The starting design is an antibody Fv set against a Streptomyces protein, the REase associating with pPIWI RE domain-containing protein (possibly just one domain of it). All structures and outcomes here come from computation and have not been verified by experiment.

Target sequence: MAVRRQLDLHITKNGTTWRVDVKTWADPQGIAEQMRADPEGCSGLTVVIPEHLRGYTAVLNRVLGPFGARVITDLDLIAEVRAA

Starting antibody, numbered sequentially along each chain: VH: DVQLQESGPSLVKPSQTLSLTCSVTGDSVSRNFWSWIRKFPGNRLEYMGYVKHDGSADYNPSLKSRISITRDTSKNQYYLDLNSVTTEDTATYYCANINLAYWGQGTLVTVSA VL: DIVLTQSPATLSVTPGNSVSLSCRASQSLFSFLHWYQQKSHESPRLLIKYASKSVSGIPSRFSGSGSGTDFTLSINSVETEDFGMYFCQQDLDKPYTFGGGTKLEIK

Predicted structure:
């Protein structure tokens, strides 16, 4: 269903804004297929996966980087927000 | 119901620029990423590059000094320019979306003196 | 560049028989491998995406399997309309690349 983009989270701190799409499962091809169906919606998006799935961040970043998205874990996001 | 159609010359002389147009219907050129692919004699396919929704492009390194992919959102078209062609650039050229799920019909371009 | 090696280069088959086409990658693709068919005078047609996922409008006799470096396209009970070229394609890393193709021809 194409309604996922309207559910993006926005986090703002000290002039920094994160546009976040949280995933609760690791399905690299499913995530890639979803993102490639809407490249404009992916530009500037931070995809967040659970920390225990950190092993997928490398492959997801290789695939989604061309679309302007990046992939981090929930713990990485927390660290970025704290540092802002 | 996305449709793509290539247009341009079928014969180009060596050292000239090969210029092709892809006309897109059923989707907006400004919303998506759009590719050029070519097929050489002997059935070898080469992914040439793509233009992004924001107008920037990404190119196969083998072509980087000679290739330009651009777009015109008002005409809903995107373009291939390949400079300094040789007979080795003779191929059928295809436009396609980034997923390579929708392809144009292909246009044969022959580079010959 | 990720190299995709397809085998065999040519496969001769009697209609009604089943065949398997191989694509081997020079490095792990995970499942970022797609299969295309190209008949004479036509554009490539996507058959299988992400190694094994079906594509709307493609006959169920086409199926894909594999992950990592070894991938297979299977055609159960080949029909006369299936003859032509078959290509694998990877989109894990740029530049995106295609295999050299397998020609499926009537025996």
């Amino acid at each position: 269903m194409a309604v996922r983009r309207q559910l993006d989270l926005h986090i703002t701190k000290n002039g920094t804004t994160w546009r976040v799409d949280v995933k609760t499962w690791a399905d690299p091809q499913g995530i890639a297929e979803q993102m490639r169906a809407d490249p404009e919606g992916c530009s500037g998006l931070t995809v967040v996966i659970p920390e225990h799935l950190r092993g997928y961040t490398a492959v997801l970043n290789r695939v989604l980087g061309p679309f302007g998205a990046r992939v981090i874990t929930d713990l990485d996001l927390i660290a970025e927000v704290r540092a802002a | 119901d996305v449709q793509l159609q290539e247009s341009g010359p079928s014969l180009v002389k060596p050292s000239q620029t090969l210029s092709l147009t892809c006309s897109v219907t059923g989707d907006s050129v400004s919303r998506n990423f759009w590719s050029w692919i070519r097929k050489f004699p002997g059935n070898r396919l080469e992914y040439m590059g793509y233009v992004k929704h924001d107008g920037s492009a990404d190119y196969n390194p083998s072509l980087k000094s000679r290739i330009s992919i651009t777009r015109d959102t008002s005409k809903n078209q995107y373009y291939l320019d390949l400079n300094s062609v040789t007979t080795e650039d003779t191929a059928t050229y295809y436009c396609a979306n980034i997923n390579l799920a929708y392809w144009g019909q292909g246009t044969l371009v022959t580079v010959s003196a | 560049d990720i190299v995709l090696t397809q085998s065999p280069a040519t496969l001769s088959v009697t209609p009604g028989n089943s065949v398997s086409l191989s694509c081997r990658a020079s490095q792990s693709l995970f499942s970022f491998l797609h299969w295309y068919q190209q008949k004479s005078h036509e554009s490539p047609r996507l058959l299988i995406k992400y190694a094994s996922k079906s594509v709307s409008g493609i006959p169920s006799r086409f199926s894909g399997s594999g992950s990592g470096t070894d991938f297979t396209l299977s055609i159960n009970s080949v029909e006369t309309e299936d003859f032509g070229m078959y290509f694998c394609q990877q989109d894990l890393d740029k530049p995106y690349t295609f295999g050299g193709g397998t020609k499926l021809e009537i025996k």

The Fv sits on a largely helical surface. Its heavy chain covers the target's P39, E40 and F67, while its light chain spans P28 to R36 and V59 to P66, forming salt bridges with E33, R36 and R62.

What does light-chain D91->S do in CDR-L3, where the aspartate packs against the target's R36, forms a salt bridge with it and hydrogen-bonds to it through the backbone? The mutation is predicted to be harmless but no help, and is not kept. Serine retains only the backbone bond, suggesting that the charge is dispensable here.

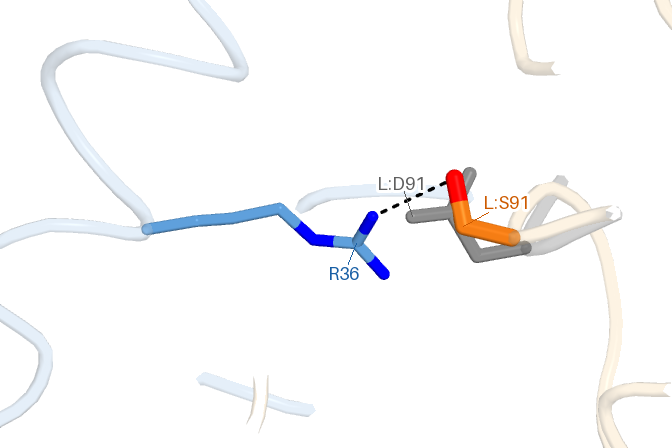
Light-chain D91->S beside target R36, with the old side chain gray, the new one orange and target residues blue. Dashes in these pictures mark polar contacts in a single prediction; the discussion ignores those that don't recur across predictions.

How does light-chain L92->W fare, replacing a leucine that rests on the target's R62? It ranks lower. Tryptophan reaches the target's V59 and V63 as well, so its bulky double ring may fit awkwardly despite touching more.

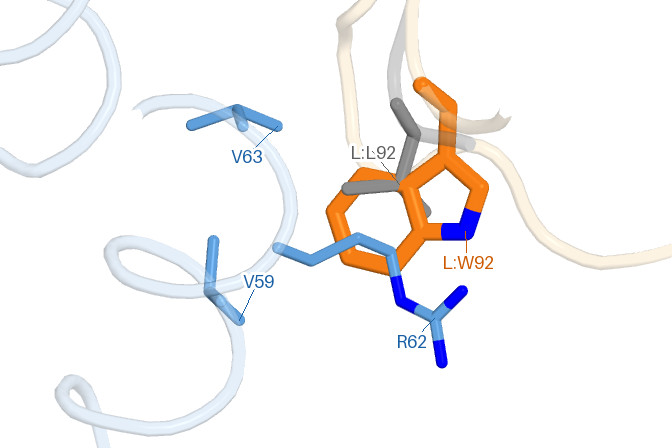
Light-chain L92->W with target V59, R62 and V63.

Does heavy-chain S30->Y matter, at a CDR-H1 position that only grazes the target's E40? The ranking hardly moves, and serine stays. Tyrosine makes no closer contact, probably because this position lies at the rim.

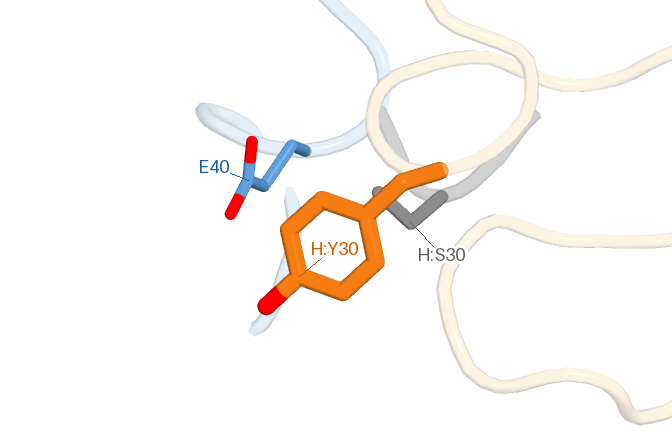
Heavy-chain S30->Y near target E40.

What about heavy-chain R31->K + F33->M, where the arginine skims the target's P39 and E40 and the phenylalanine packs on P39 and F67? This candidate is a predicted gain and becomes the best design so far. Lysine settles against E40, methionine keeps both hydrophobic contacts, and heavy-chain Y50 gains a hydrogen bond to the target's P66 backbone. A flexible methionine may let the heavy chain seat better, though neither mutation can be credited alone.

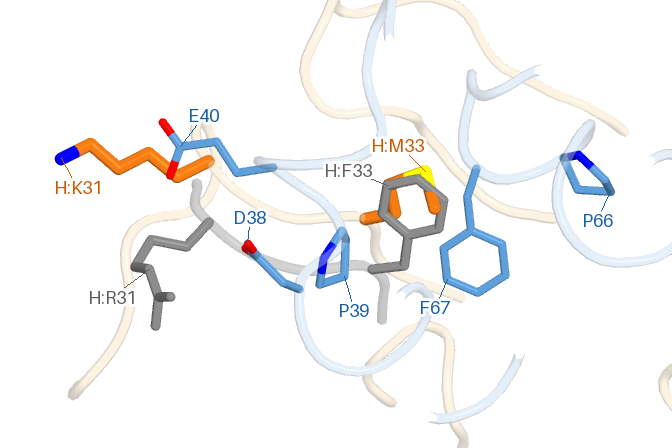
Heavy-chain R31->K + F33->M with target P39, E40, P66 and F67.

Heavy-chain N99 hydrogen-bonds to the target's R36 backbone, light-chain S31 brushes Q29, and light-chain Y50 lies on E33. What follows from heavy-chain N99->D + light-chain S31->K + Y50->K? A large predicted loss, with no reliable placement of the antibody. Aspartate cannot donate a side-chain hydrogen bond as asparagine can, and lysine lacks tyrosine's flat face; either might contribute.

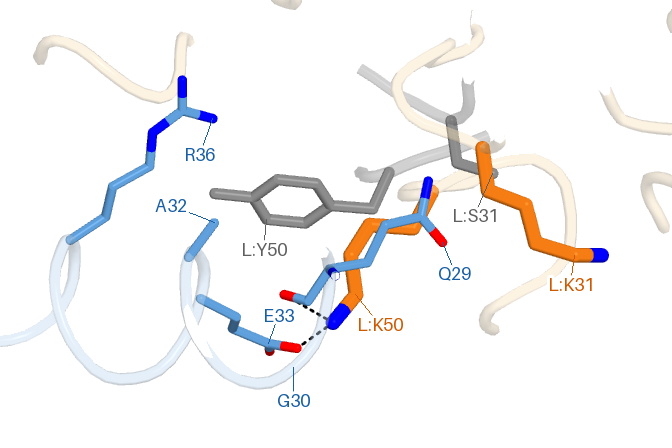
Light-chain S31->K + Y50->K with target Q29, A32, E33 and R36.

And light-chain Y50->L alone, exchanging the CDR-L2 ring on the target's E33 for a branched side chain? It is a far poorer predicted binder. Leucine still touches E33 and adds packing and a backbone hydrogen bond with Q29, but heavy-chain Y50 loses its bond to the target's P66. Tyrosine's shape or hydroxyl may help position the whole Fv.

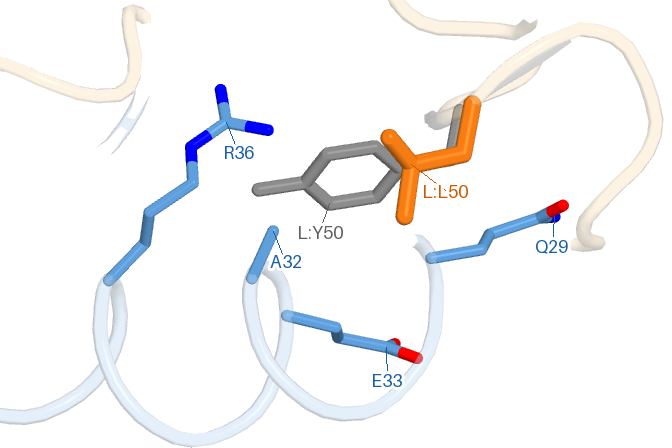
Light-chain Y50->L with target Q29, A32, E33 and R36.

What happens with light-chain F32->I, whose CDR-L1 ring lies against the target's A32, R36 and V63? The mutation is predicted to be harmful. Isoleucine keeps only V63, and the heavy-chain bond to the target's P66 disappears again. In these surroundings, the smaller side chain seems to leave space unfilled.

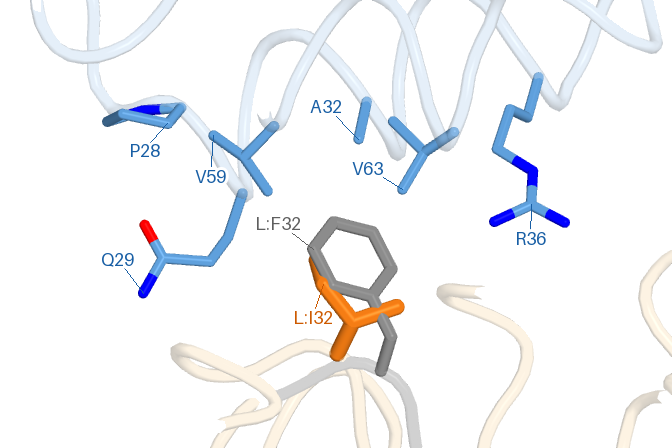
Light-chain F32->I with target A32, R36, V63 and their neighbours.

How does light-chain D91->Y compare, replacing the aspartate paired with the target's R36? This candidate ranks lower. Tyrosine keeps the backbone bond and packs on R36, but cannot form the salt bridge. Since serine was tolerated, bulk is a likelier problem than lost charge.

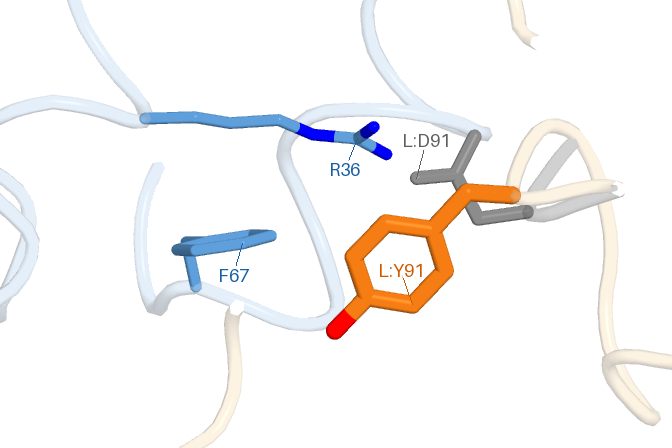
Light-chain D91->Y with target R36 and F67.

What comes of heavy-chain N32->K + M33->F + light-chain K53->S, whose original residues respectively graze the target's P39, pack on P39 and F67, and form a salt bridge with E33? The result is a predicted loss. The new lysine makes little contact and serine lets go of E33. Phenylalanine adds packing on the target's P66, but the hydrogen bond there and the heavy-chain contacts with E40 and S43 vanish. Undoing part of the earlier gain may be responsible, although the causes cannot be separated.

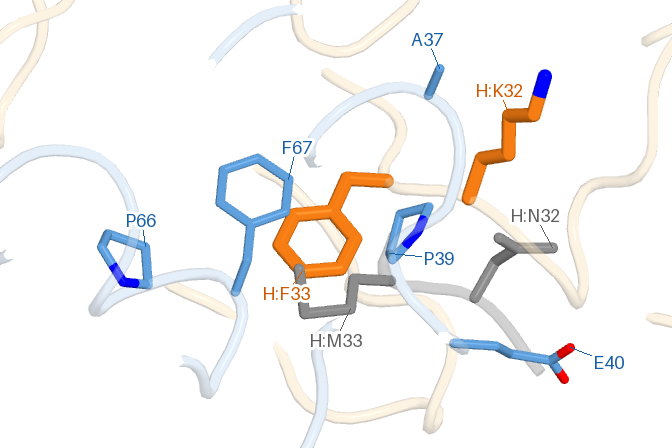
Heavy-chain N32->K + M33->F with target A37, P39, E40, P66 and F67.

What does light-chain L92->Y make of the leucine's place on the target's R62? It is predicted to be helpful and is carried forward. Tyrosine covers both R62 and V63, and neighbouring light-chain D93 now packs on R62 too. A single ring with a polar tip may suit this partly charged, partly hydrophobic patch better than tryptophan, which was tried before the heavy chain changed.

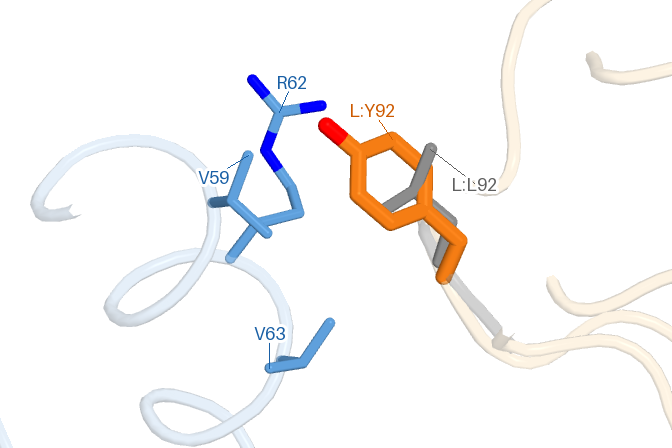
Light-chain L92->Y with target V59, R62 and V63.

Light-chain S31 still brushes the target's Q29, while light-chain Y50 packs on E33 and now hydrogen-bonds to R36. Where does light-chain S31->P + Y50->L land? Far below the best design so far. Proline packs on Q29 and leucine on E33, but the tyrosine's bond to R36 is gone. The leucine is the main suspect, given its earlier result alone.

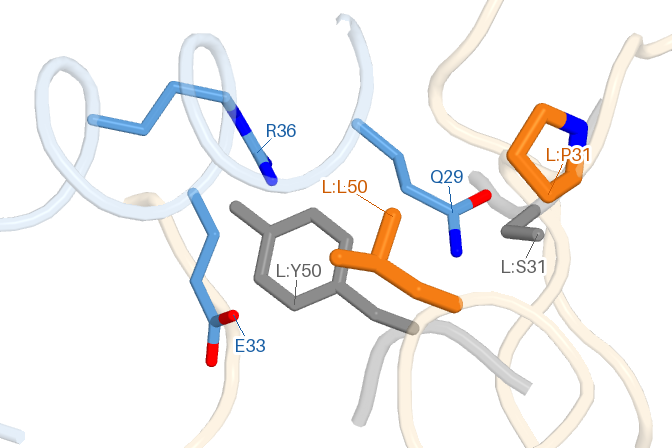
Light-chain S31->P + Y50->L with target Q29, E33 and R36.

Heavy-chain H53 packs on the target's P39 and S43 and hydrogen-bonds to the P39 backbone; light-chain F32 touches A32, R36 and V63; light-chain D93 pairs with R62. How does heavy-chain H53->M + light-chain F32->I + D93->E turn out? It is a better predicted binder, and all three mutations join the best design so far.

Methionine gives up the hydrogen bond but lies across the target's P39, E40 and S43. Isoleucine touches Q29 and V63, and glutamate preserves the R62 salt bridge. Light-chain Y50 trades its bond with the target's R36 for one to the A32 backbone, while light-chain K53 loses its salt bridge to E33. Isoleucine was unfavorable alone, so the changed surroundings may accommodate it or the other mutations may outweigh its cost.

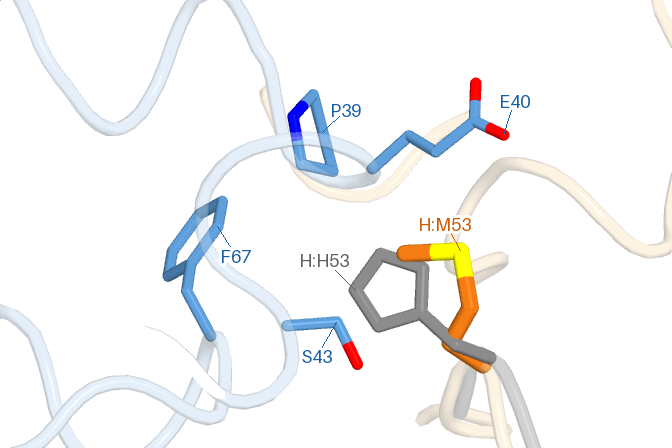
Heavy-chain H53->M with target P39, E40, S43 and F67.

What is the effect of light-chain I32->V + K49->R + D91->L, where isoleucine touches the target's Q29 and V63, the framework lysine skims E33, and aspartate holds R36? The candidate ranks far lower, and no dependable bound structure emerges. Shrinking the isoleucine while putting a larger, nonpolar group beside R36 may spoil the fit, but no single cause is isolated.

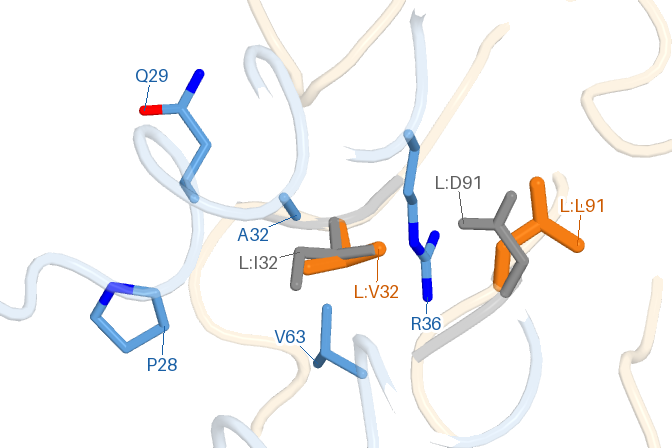
Light-chain I32->V + D91->L, overlaid on the earlier design's pose, with target Q29, A32, R36 and V63.

How about heavy-chain K31->T + Y50->L, replacing the lysine on the target's E40 and the CDR-H2 tyrosine bonded to its P66 backbone? The pair is predicted to be very harmful, leaving the antibody's position uncertain. Threonine is short and uncharged, and leucine has no hydroxyl, so both attachments may be lost together.

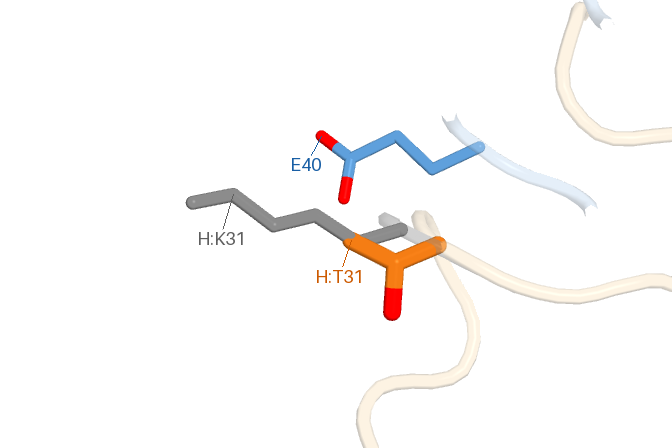
Heavy-chain K31->T near target E40.

Light-chain K49 and Y96 lightly touch the target's E33 and P66 respectively, while light-chain Y50 packs on A32 and E33 and bonds to the A32 backbone. What does light-chain K49->S + Y50->L + Y96->W bring? A large predicted loss. Serine only grazes R36, leucine packs on A32, E33 and R36, and tryptophan reaches P66 and F67. However, the bond to A32 goes, as does the backbone bond from light-chain D91 to R36. Extra packing apparently cannot make up for the tyrosine.

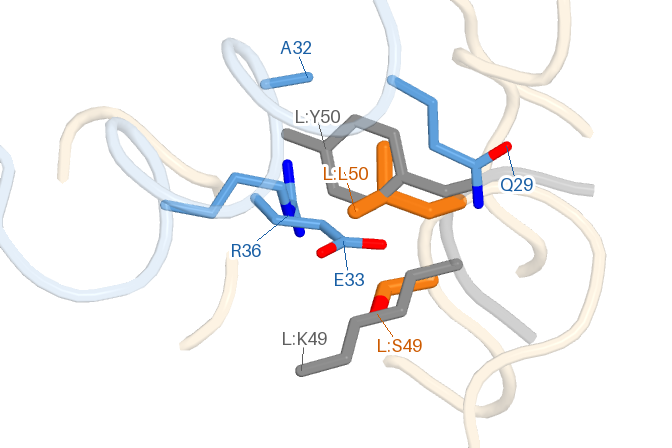
Light-chain K49->S + Y50->L with target Q29, A32, E33 and R36.

What of light-chain F30->W + Y50->W + K53->E, where phenylalanine covers the target's P28 and V59, tyrosine holds A32 and E33, and lysine rests on E33? This candidate is a much poorer predicted binder. The tryptophans extend to the target's Q29, Y56 and R36, but the A32 hydrogen bond is lost and glutamate sits close to the like-charged E33. Repulsion and crowding are both plausible causes.

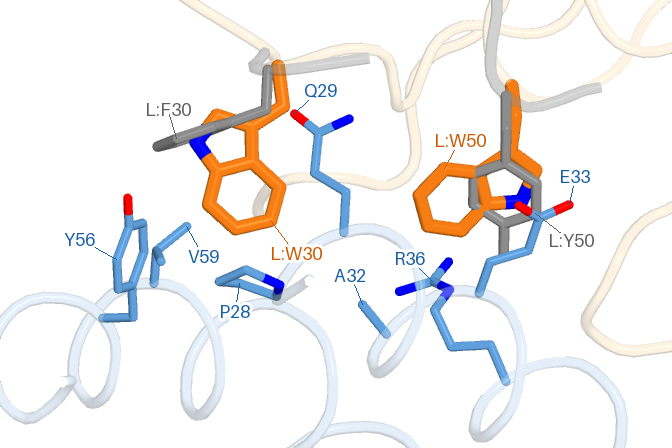
Light-chain F30->W + Y50->W with target P28, Q29, A32, E33, R36, Y56 and V59.

The best design overall carries heavy-chain R31->K + F33->M + H53->M and light-chain F32->I + L92->Y + D93->E. It ranks far above the start, with a confidently predicted interface.

Final sequence: VH: DVQLQESGPSLVKPSQTLSLTCSVTGDSVSKNMWSWIRKFPGNRLEYMGYVKMDGSADYNPSLKSRISITRDTSKNQYYLDLNSVTTEDTATYYCANINLAYWGQGTLVTVSA VL: DIVLTQSPATLSVTPGNSVSLSCRASQSLFSILHWYQQKSHESPRLLIKYASKSVSGIPSRFSGSGSGTDFTLSINSVETEDFGMYFCQQDYEKPYTFGGGTKLEIK

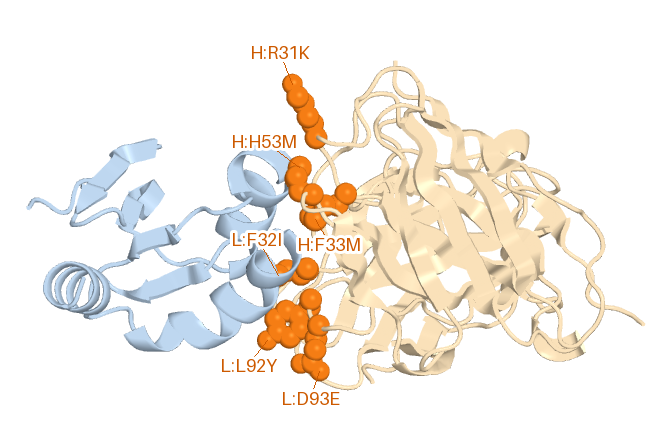
The final complex, with the target pale blue, the antibody pale orange and side chains that differ from the start shown as orange spheres.

On the target's A32 and E33, the predictions favor keeping light-chain Y50, since every candidate replacing it ranks far lower. They favor a small polar or acidic residue at light-chain 91 facing the target's R36, with heavy-chain N99 bonding to that arginine's backbone. For the target's V59, R62 and V63, they favor tyrosine at light-chain 92 beside an acidic residue at 93, with hydrophobic residues at light-chain 30 and 32 completing the cover from P28 to V63.

Across the target's P39, E40, S43, P66 and F67, the favored combination is heavy-chain methionines at 33 and 53, lysine at 31, and Y50 bonding to the P66 backbone. The predictions argue against bulk at light-chain 91, tryptophan at light-chain 92 and, less certainly, negative charge next to the target's E33. Touching more of this target often comes with a lower rank, so they favor a close fit over sheer size.